Our target is a bacterial protein annotated as dinitrogenase iron-molybdenum cofactor: MKVAFAIEAGDGLNAQVCPNFGRAPRFLIVDSKDNSTEVLENKAAQEAHGAGTGAAAMISKHGVQAIVAGRFGPKAFDALSAAEIAMYEAPADQTVKTVLVQIQAGTLKKL

Our starting binder is a nanobody of 113 residues: QVQLVESGGGLVQPGRSLRLSCAASGYITSVPLMAWYRQAPGKQRELVASIFGDGETYYADSVKGRFTISRDNGKNTVYLQMNSLKPEDTAVYYCNVGFFDYWGQGTQVTVSS

In silico complex, binder last:
């Protein structure tokens, strides 16, 4: 299972979750089978409009089943829903590792 | 495809210890995020402990100080050392990899006086 995280800075599992999905500078894709990670630069973050739908399209290409961010805009929500990608909201000041545990415990808000 | 096999459950008196094992097969690479869950009769399944590839661990409050999760780097095997067992620890214990995708069959732990 691959889970993507909108991240502000850093890399690996200690990176912090970004508050806005579409404007996040980077995404961290975690493969839960082996904890392997891949970092994607979010080229859509610089668009004047359509950042959320552009980010959703980029995430969809990488075989992701779930995405985590502080929040999702309505166009991003629609695009991610259409791609059948699960959405989780997490506090922006938490690390990817902490959020993974919250997903495991079932305490993370799923949209 | 991953297959998980738990072992080590049983019936024990309160205050005693058990060690659970979970062997994962079909994995080729580094140690994944692995976890133990438990489900008591009439309750929802709950996270007990998890261990990351770098060795960092997390524990439910109800088991902190009593349970220790660990793994064997060569065998794709995760362990749960359960000390100072209480009747409230009675449950089926499940090994998990990949969040919700791969589960073992479960091993029964019964703690009774």

We number each chain sequentially, without an antibody scheme. Everything here, structures and outcomes alike, comes from computation rather than an assay.

The site has two main parts: a target helix carrying K97, L100, V101 and Q104, and a turn running from S32 to N35, with M1, V3 and L13 nearby. At the start, the binder's CDR1 loop meets the turn. In CDR2, F52 lies against the helix, while D54 and E56 pair with target K97. In CDR3, F99 reaches both helix and turn.

## Step 1: V31P/P32L/G53R/F100N

The V31P/P32L/G53R/F100N variant is predicted to engage the target more strongly than the starting design, and becomes the current lead. Where binder P32 only grazes the turn, L32 rests against target L13 and N35 and makes a backbone hydrogen bond to N35. Leucine has a backbone NH that proline lacks, which may help, but we cannot separate these mutations.

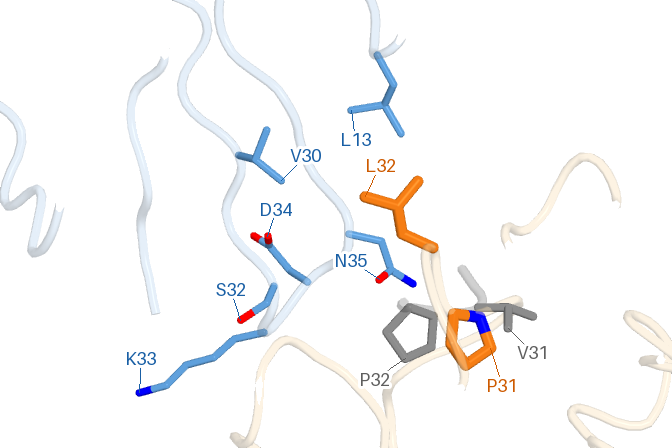
P32L and V31P beside target L13 and S32 to N35, with old side chains gray, new ones orange and target residues blue. Dashes in these pictures mark polar contacts in a single prediction; some don't hold up in repeat predictions, and the text doesn't count them.

## Step 2: L32I/E56D

The bottom line on L32I/E56D is improved predicted binding, so we keep both. Binder I32 holds on to target N35 and trades L13 for S36. The shorter D56 preserves the salt bridge to target K97 and now also lies against it. Either mutation could be responsible.

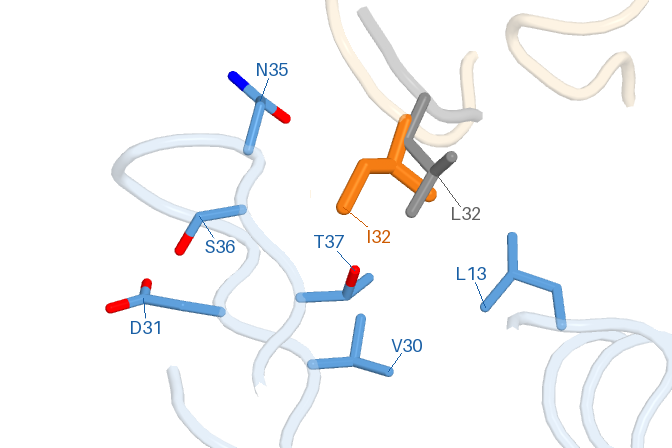
L32I near target L13, N35 and S36.

## Step 3: G98L

G98L strengthens modelled binding and joins the lead. Glycine has no side chain to offer, whereas leucine reaches target L100 and Q104, and binder L33 settles against L100 too. Covering that nonpolar patch probably outweighs the losses, which include binder Y37's hydrogen bond to the target Q104 backbone.

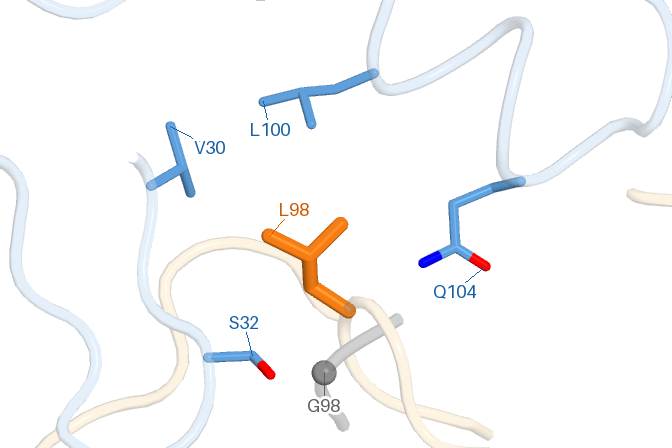
G98L with target V30, S32, L100 and Q104.

## Step 4: Y27W/R53K

The predicted outcome of Y27W/R53K is a loss of binding, so the lead stands. Binder W27 gains contact with target S32 and K33. However, R53 by now hydrogen-bonds to the target N35 backbone, and lysine does not reproduce that bond, which may cost more than the larger ring earns.

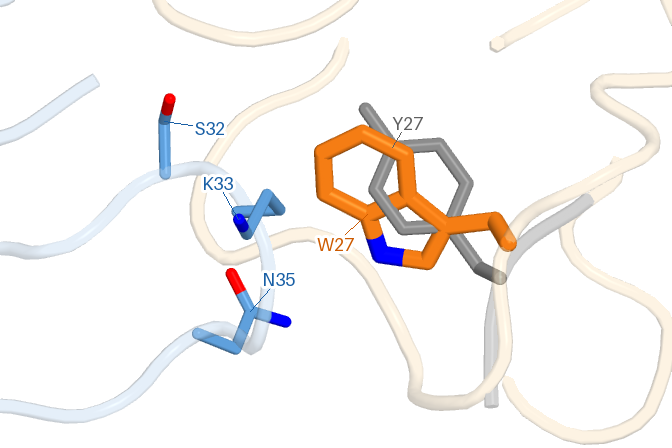
Y27W beside target S32, K33 and N35.

## Step 5: T29V/A35N/T57A

By the model's reckoning, T29V/A35N/T57A binds more strongly than the current lead, and we carry all three forward. Binder position 29 exchanges a hydrogen bond to target D34 for packing and a backbone hydrogen bond with target N35. The binder's own new N35 just brushes target Q104, and A57 makes no lasting contact. Binder Y37 also regains its bond and Y58 meets target K97, so the benefit may be distributed.

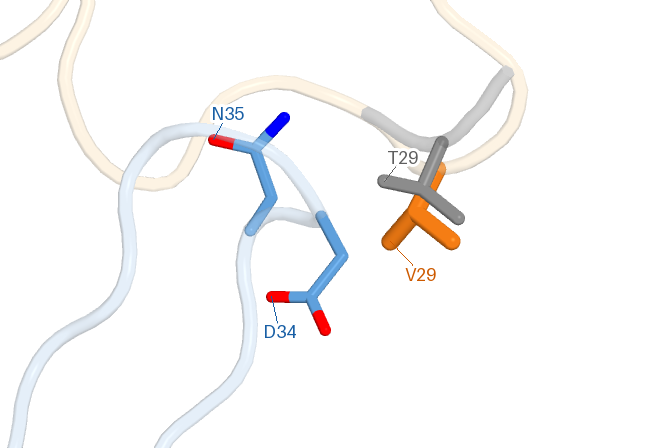
T29V beside target D34 and N35.

## Step 6: V29T/F52V/D54Y

The V29T/F52V/D54Y variant is predicted to engage the target far less strongly than the current lead. Binder F52 spans target L13, K97, L100 and V101, but valine reaches only K97. Y54, meanwhile, gives up the salt bridge to that lysine. Lost nonpolar coverage and lost charge pairing are both plausible causes.

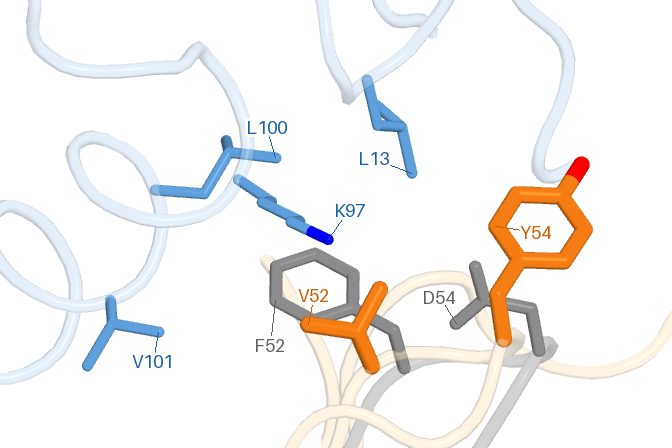
F52V and D54Y with target L13, K97, L100 and V101.

## Step 7: D56E

For D56E, the bottom line is essentially unaffected predicted binding, and D56 stays. Glutamate keeps the salt bridge to target K97, although some packing against that lysine goes. This suggests that the length of the acid matters little here.

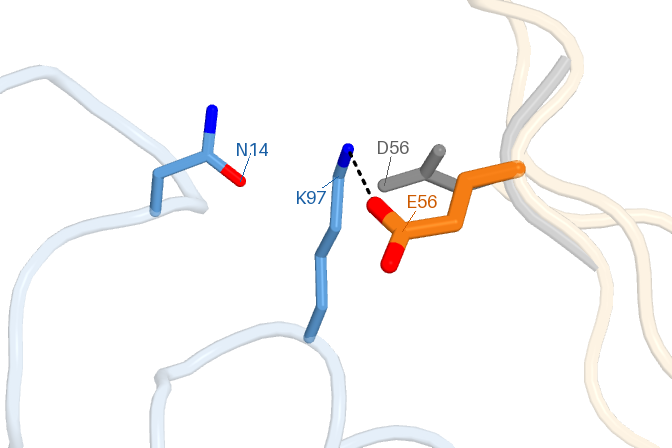
D56E near target N14 and K97.

## Step 8: F52L/D54E

F52L/D54E greatly weakens modelled binding. Leucine is hydrophobic, yet of the ring's contacts it keeps only target K97. E54 retains the charge but loses the salt bridge. Binder L33 gains contacts on the helix without rescuing the design, so even conservative swaps can apparently spoil the fit.

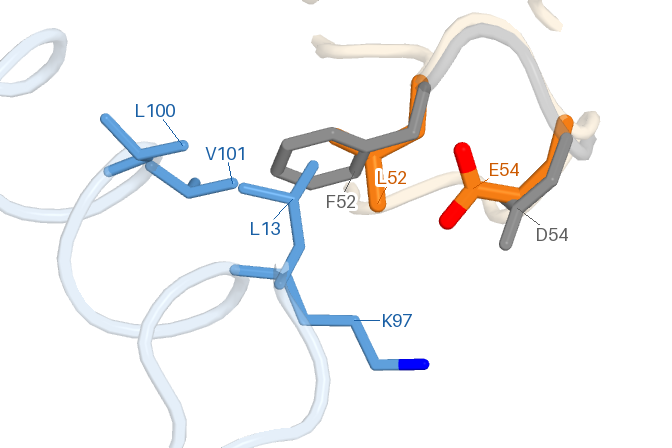
F52L and D54E facing target L13, K97, L100 and V101.

## Step 9: L33I/S50K/F52W/V97A

The computed outcome of L33I/S50K/F52W/V97A is a large loss of binding. The variant cannot be placed reliably, so we have no new contacts to read. In the lead, binder S50 and F52 face the target helix, and larger residues might crowd it, but that is conjecture.

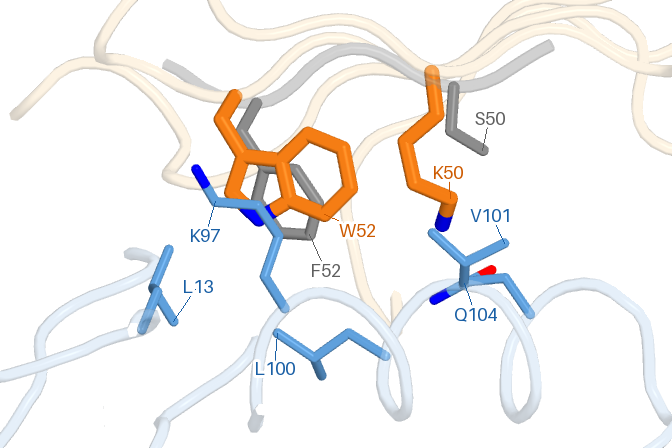
F52W and S50K with target L13, K97, L100, V101 and Q104.

## Step 10: Y27W

By the model's reckoning, Y27W binds about as well as the current lead, which we keep. Either ring merely skims target N35. That points toward R53K as the trouble in step 4, although the lead has changed since then.

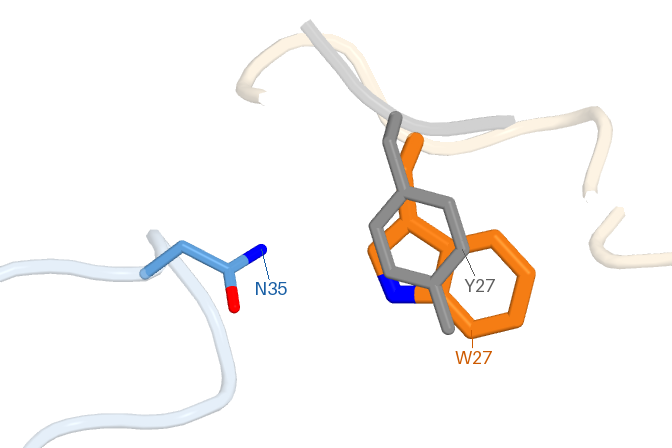
Y27W next to target N35.

## Step 11: P31I/L33S/S50E

The P31I/L33S/S50E variant is expected to engage the target much less strongly than the current lead. No dependable arrangement of the complex emerges, so contacts cannot tell us why. One possibility is that a polar serine and a charged glutamate sit poorly near target L100 and V101.

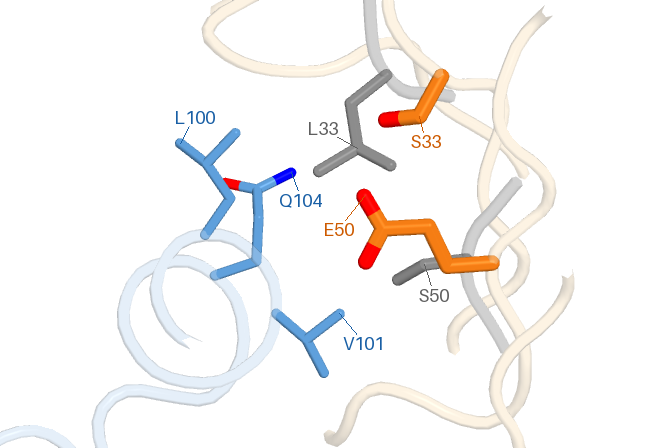
S50E and L33S with target L100, V101 and Q104.

## Step 12: F52I/D56S

The bottom line on F52I/D56S is poorer predicted binding. Binder I52 keeps target K97 but lets go of L13, L100 and V101, while S56 replaces the salt bridge with a hydrogen bond. The drop is smaller than in steps 6 and 8, perhaps because binder D54 remains.

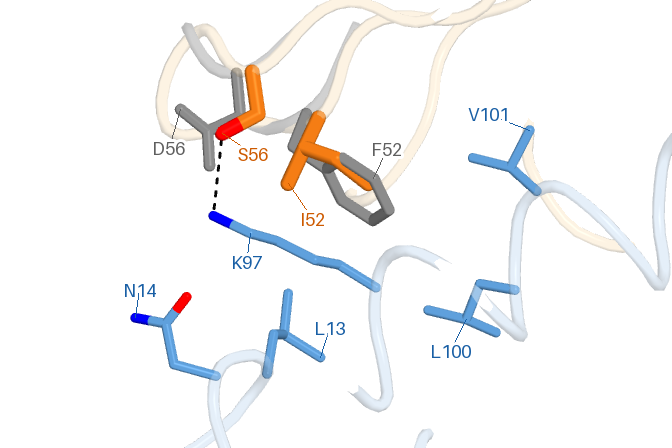
F52I and D56S near target L13, K97, L100 and V101.

## Step 13: Y27Q

Y27Q leaves modelled binding about unchanged and is not adopted. Tyrosine's glancing contact with target N35 disappears, along with some packing by binder V29, L47 and Y58. Position 27 does not seem to need an aromatic ring.

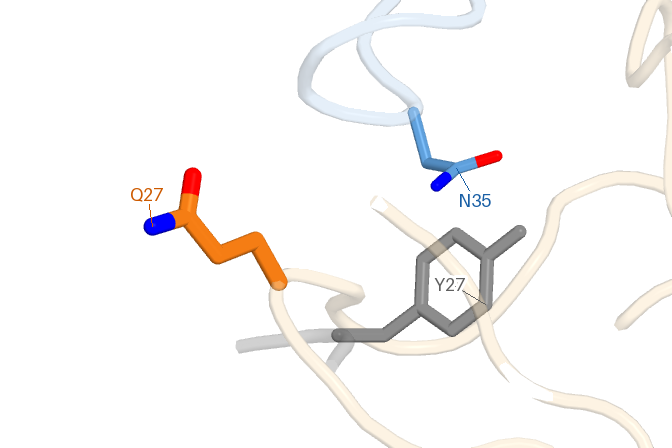
Y27Q next to target N35.

## Step 14: V29T/I32L

The predicted outcome of V29T/I32L is no real change in binding, so the lead stays. Both binder positions keep their backbone hydrogen bonds to target N35, though T29 loses valine's packing. Backbone bonding may matter more here than the choice between these side chains.

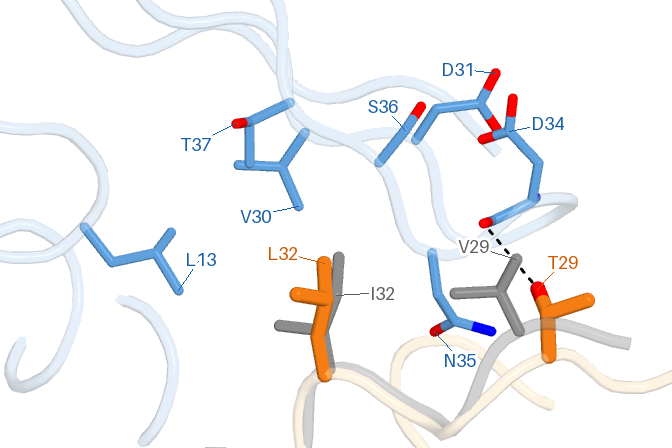
I32L and V29T with target L13, D34, N35 and S36.

## Step 15: L33I/D56L/F99L

By the model's reckoning, L33I/D56L/F99L is a weaker binder than the current lead. Binder I33 gains packing on the helix, but L56 cannot form a salt bridge with target K97. L99 keeps target M1 and S32 while losing V3, L100 and the backbone bond to Q104. Either loss could account for the result.

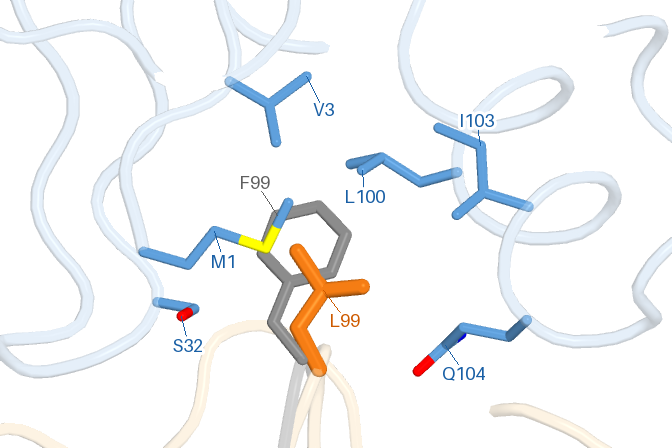
F99L among target M1, V3, S32, L100 and Q104.

## Step 16: L33G

The L33G variant is predicted to engage the target far less strongly than the current lead. Notice that binder L33 only grazes target L100 and Q104. Yet with glycine, contacts rearrange, and binder V29 and R53 lose their hydrogen bonds to target N35. We can infer that leucine helps hold the binding loops in shape.

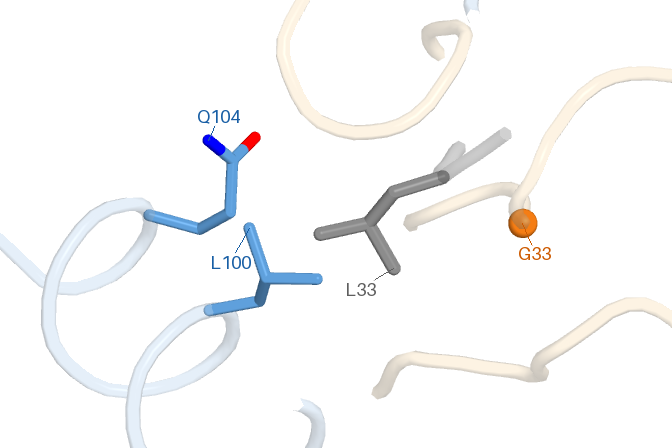
L33G with target L100 and Q104.

## Step 17: V29I/I32T/L33R

For V29I/I32T/L33R, the bottom line is much poorer predicted binding. Where this variant sits is uncertain, so we cannot follow the lead's contacts with target N35. A charged arginine near target L100 is a reasonable suspect, though it is not tested alone.

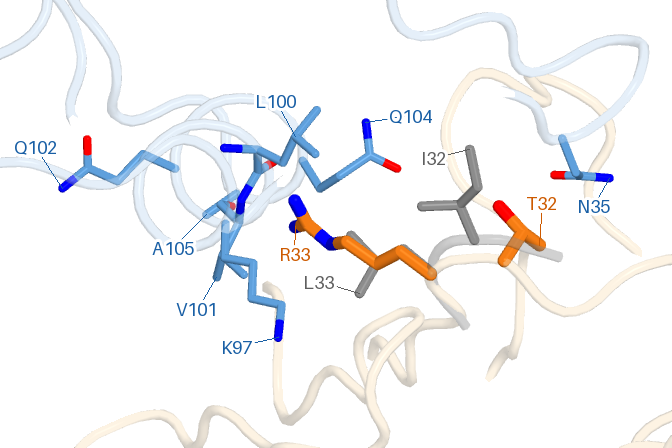
I32T and L33R, laid onto the earlier design's pose, near target N35, L100, V101 and Q104.

## Step 18: I28T/D101S

I28T/D101S leaves computed binding essentially unchanged, and we keep the lead. Neither binder position holds a persistent contact with the target before or after, which probably explains the tolerance.

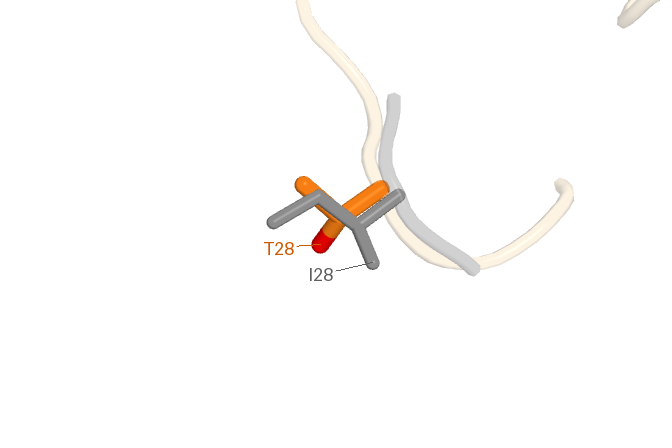
I28T, with no target residue close enough to draw.

## Step 19: Y27R/N35F

The predicted outcome of Y27R/N35F is a large loss of binding, despite new contacts. Binder R27 hydrogen-bonds to the backbone of target S32 and K33, and F35 presses against target Q104. But binder V29 loses its hold on target N35, and L47 leaves Q104. The new contacts may come at the price of a better arrangement.

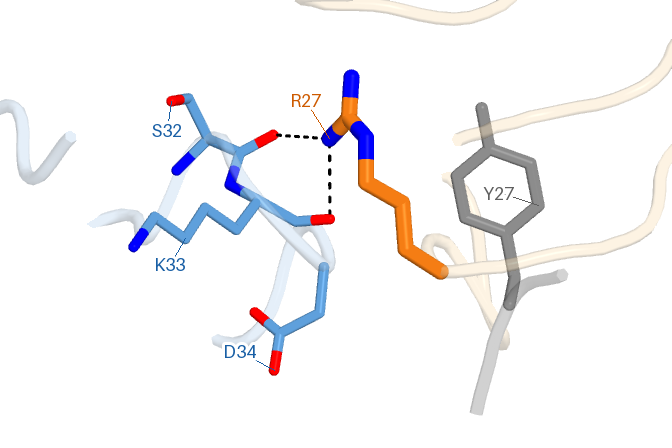
Y27R, with the old binder laid onto the new pose, beside target S32, K33 and D34.

## What the predictions favor

Our best design is the lead from step 5, predicted to bind far better than the start, with a confidently modelled interface. It carries T29V/V31P/P32I/A35N/G53R/E56D/T57A/G98L/F100N.

Here is its sequence: QVQLVESGGGLVQPGRSLRLSCAASGYIVSPILMNWYRQAPGKQRELVASIFRDGDAYYADSVKGRFTISRDNGKNTVYLQMNSLKPEDTAVYYCNVLFNDYWGQGTQVTVSS

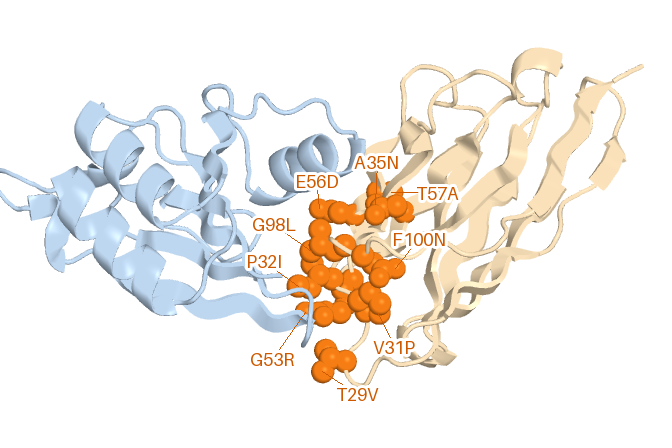
The whole final complex, with the target pale blue, the binder pale orange and side chains that differ from the start as orange spheres.

So what does this target want? The predictions favor hydrophobic cover around target L100, supplied by binder F52, L98 and F99. Leucine at 98 is the one gain we can assign to a single mutation. Every variant replacing either phenylalanine does worse, though always alongside other mutations. Beside that patch, target K97 favors acidic partners: aspartate at binder 54, and aspartate or glutamate at 56. Binder Y37, L47 and Y58 complete the contact with the helix.

At the turn, the predictions favor hydrogen bonds to target N35, from binder R53 and from the backbone at 29 and 32, where valine with isoleucine or threonine with leucine both serve. Binder 27, 28 and 101 appear more forgiving.

They argue for keeping leucine at binder 33 and clearly against glycine there. With less certainty, they warn against polar residues at 33, long charged ones at 50 and a bulky ring at 35. In the lead, these binder positions hardly meet the target, yet they may shape how the rest of the interface fits.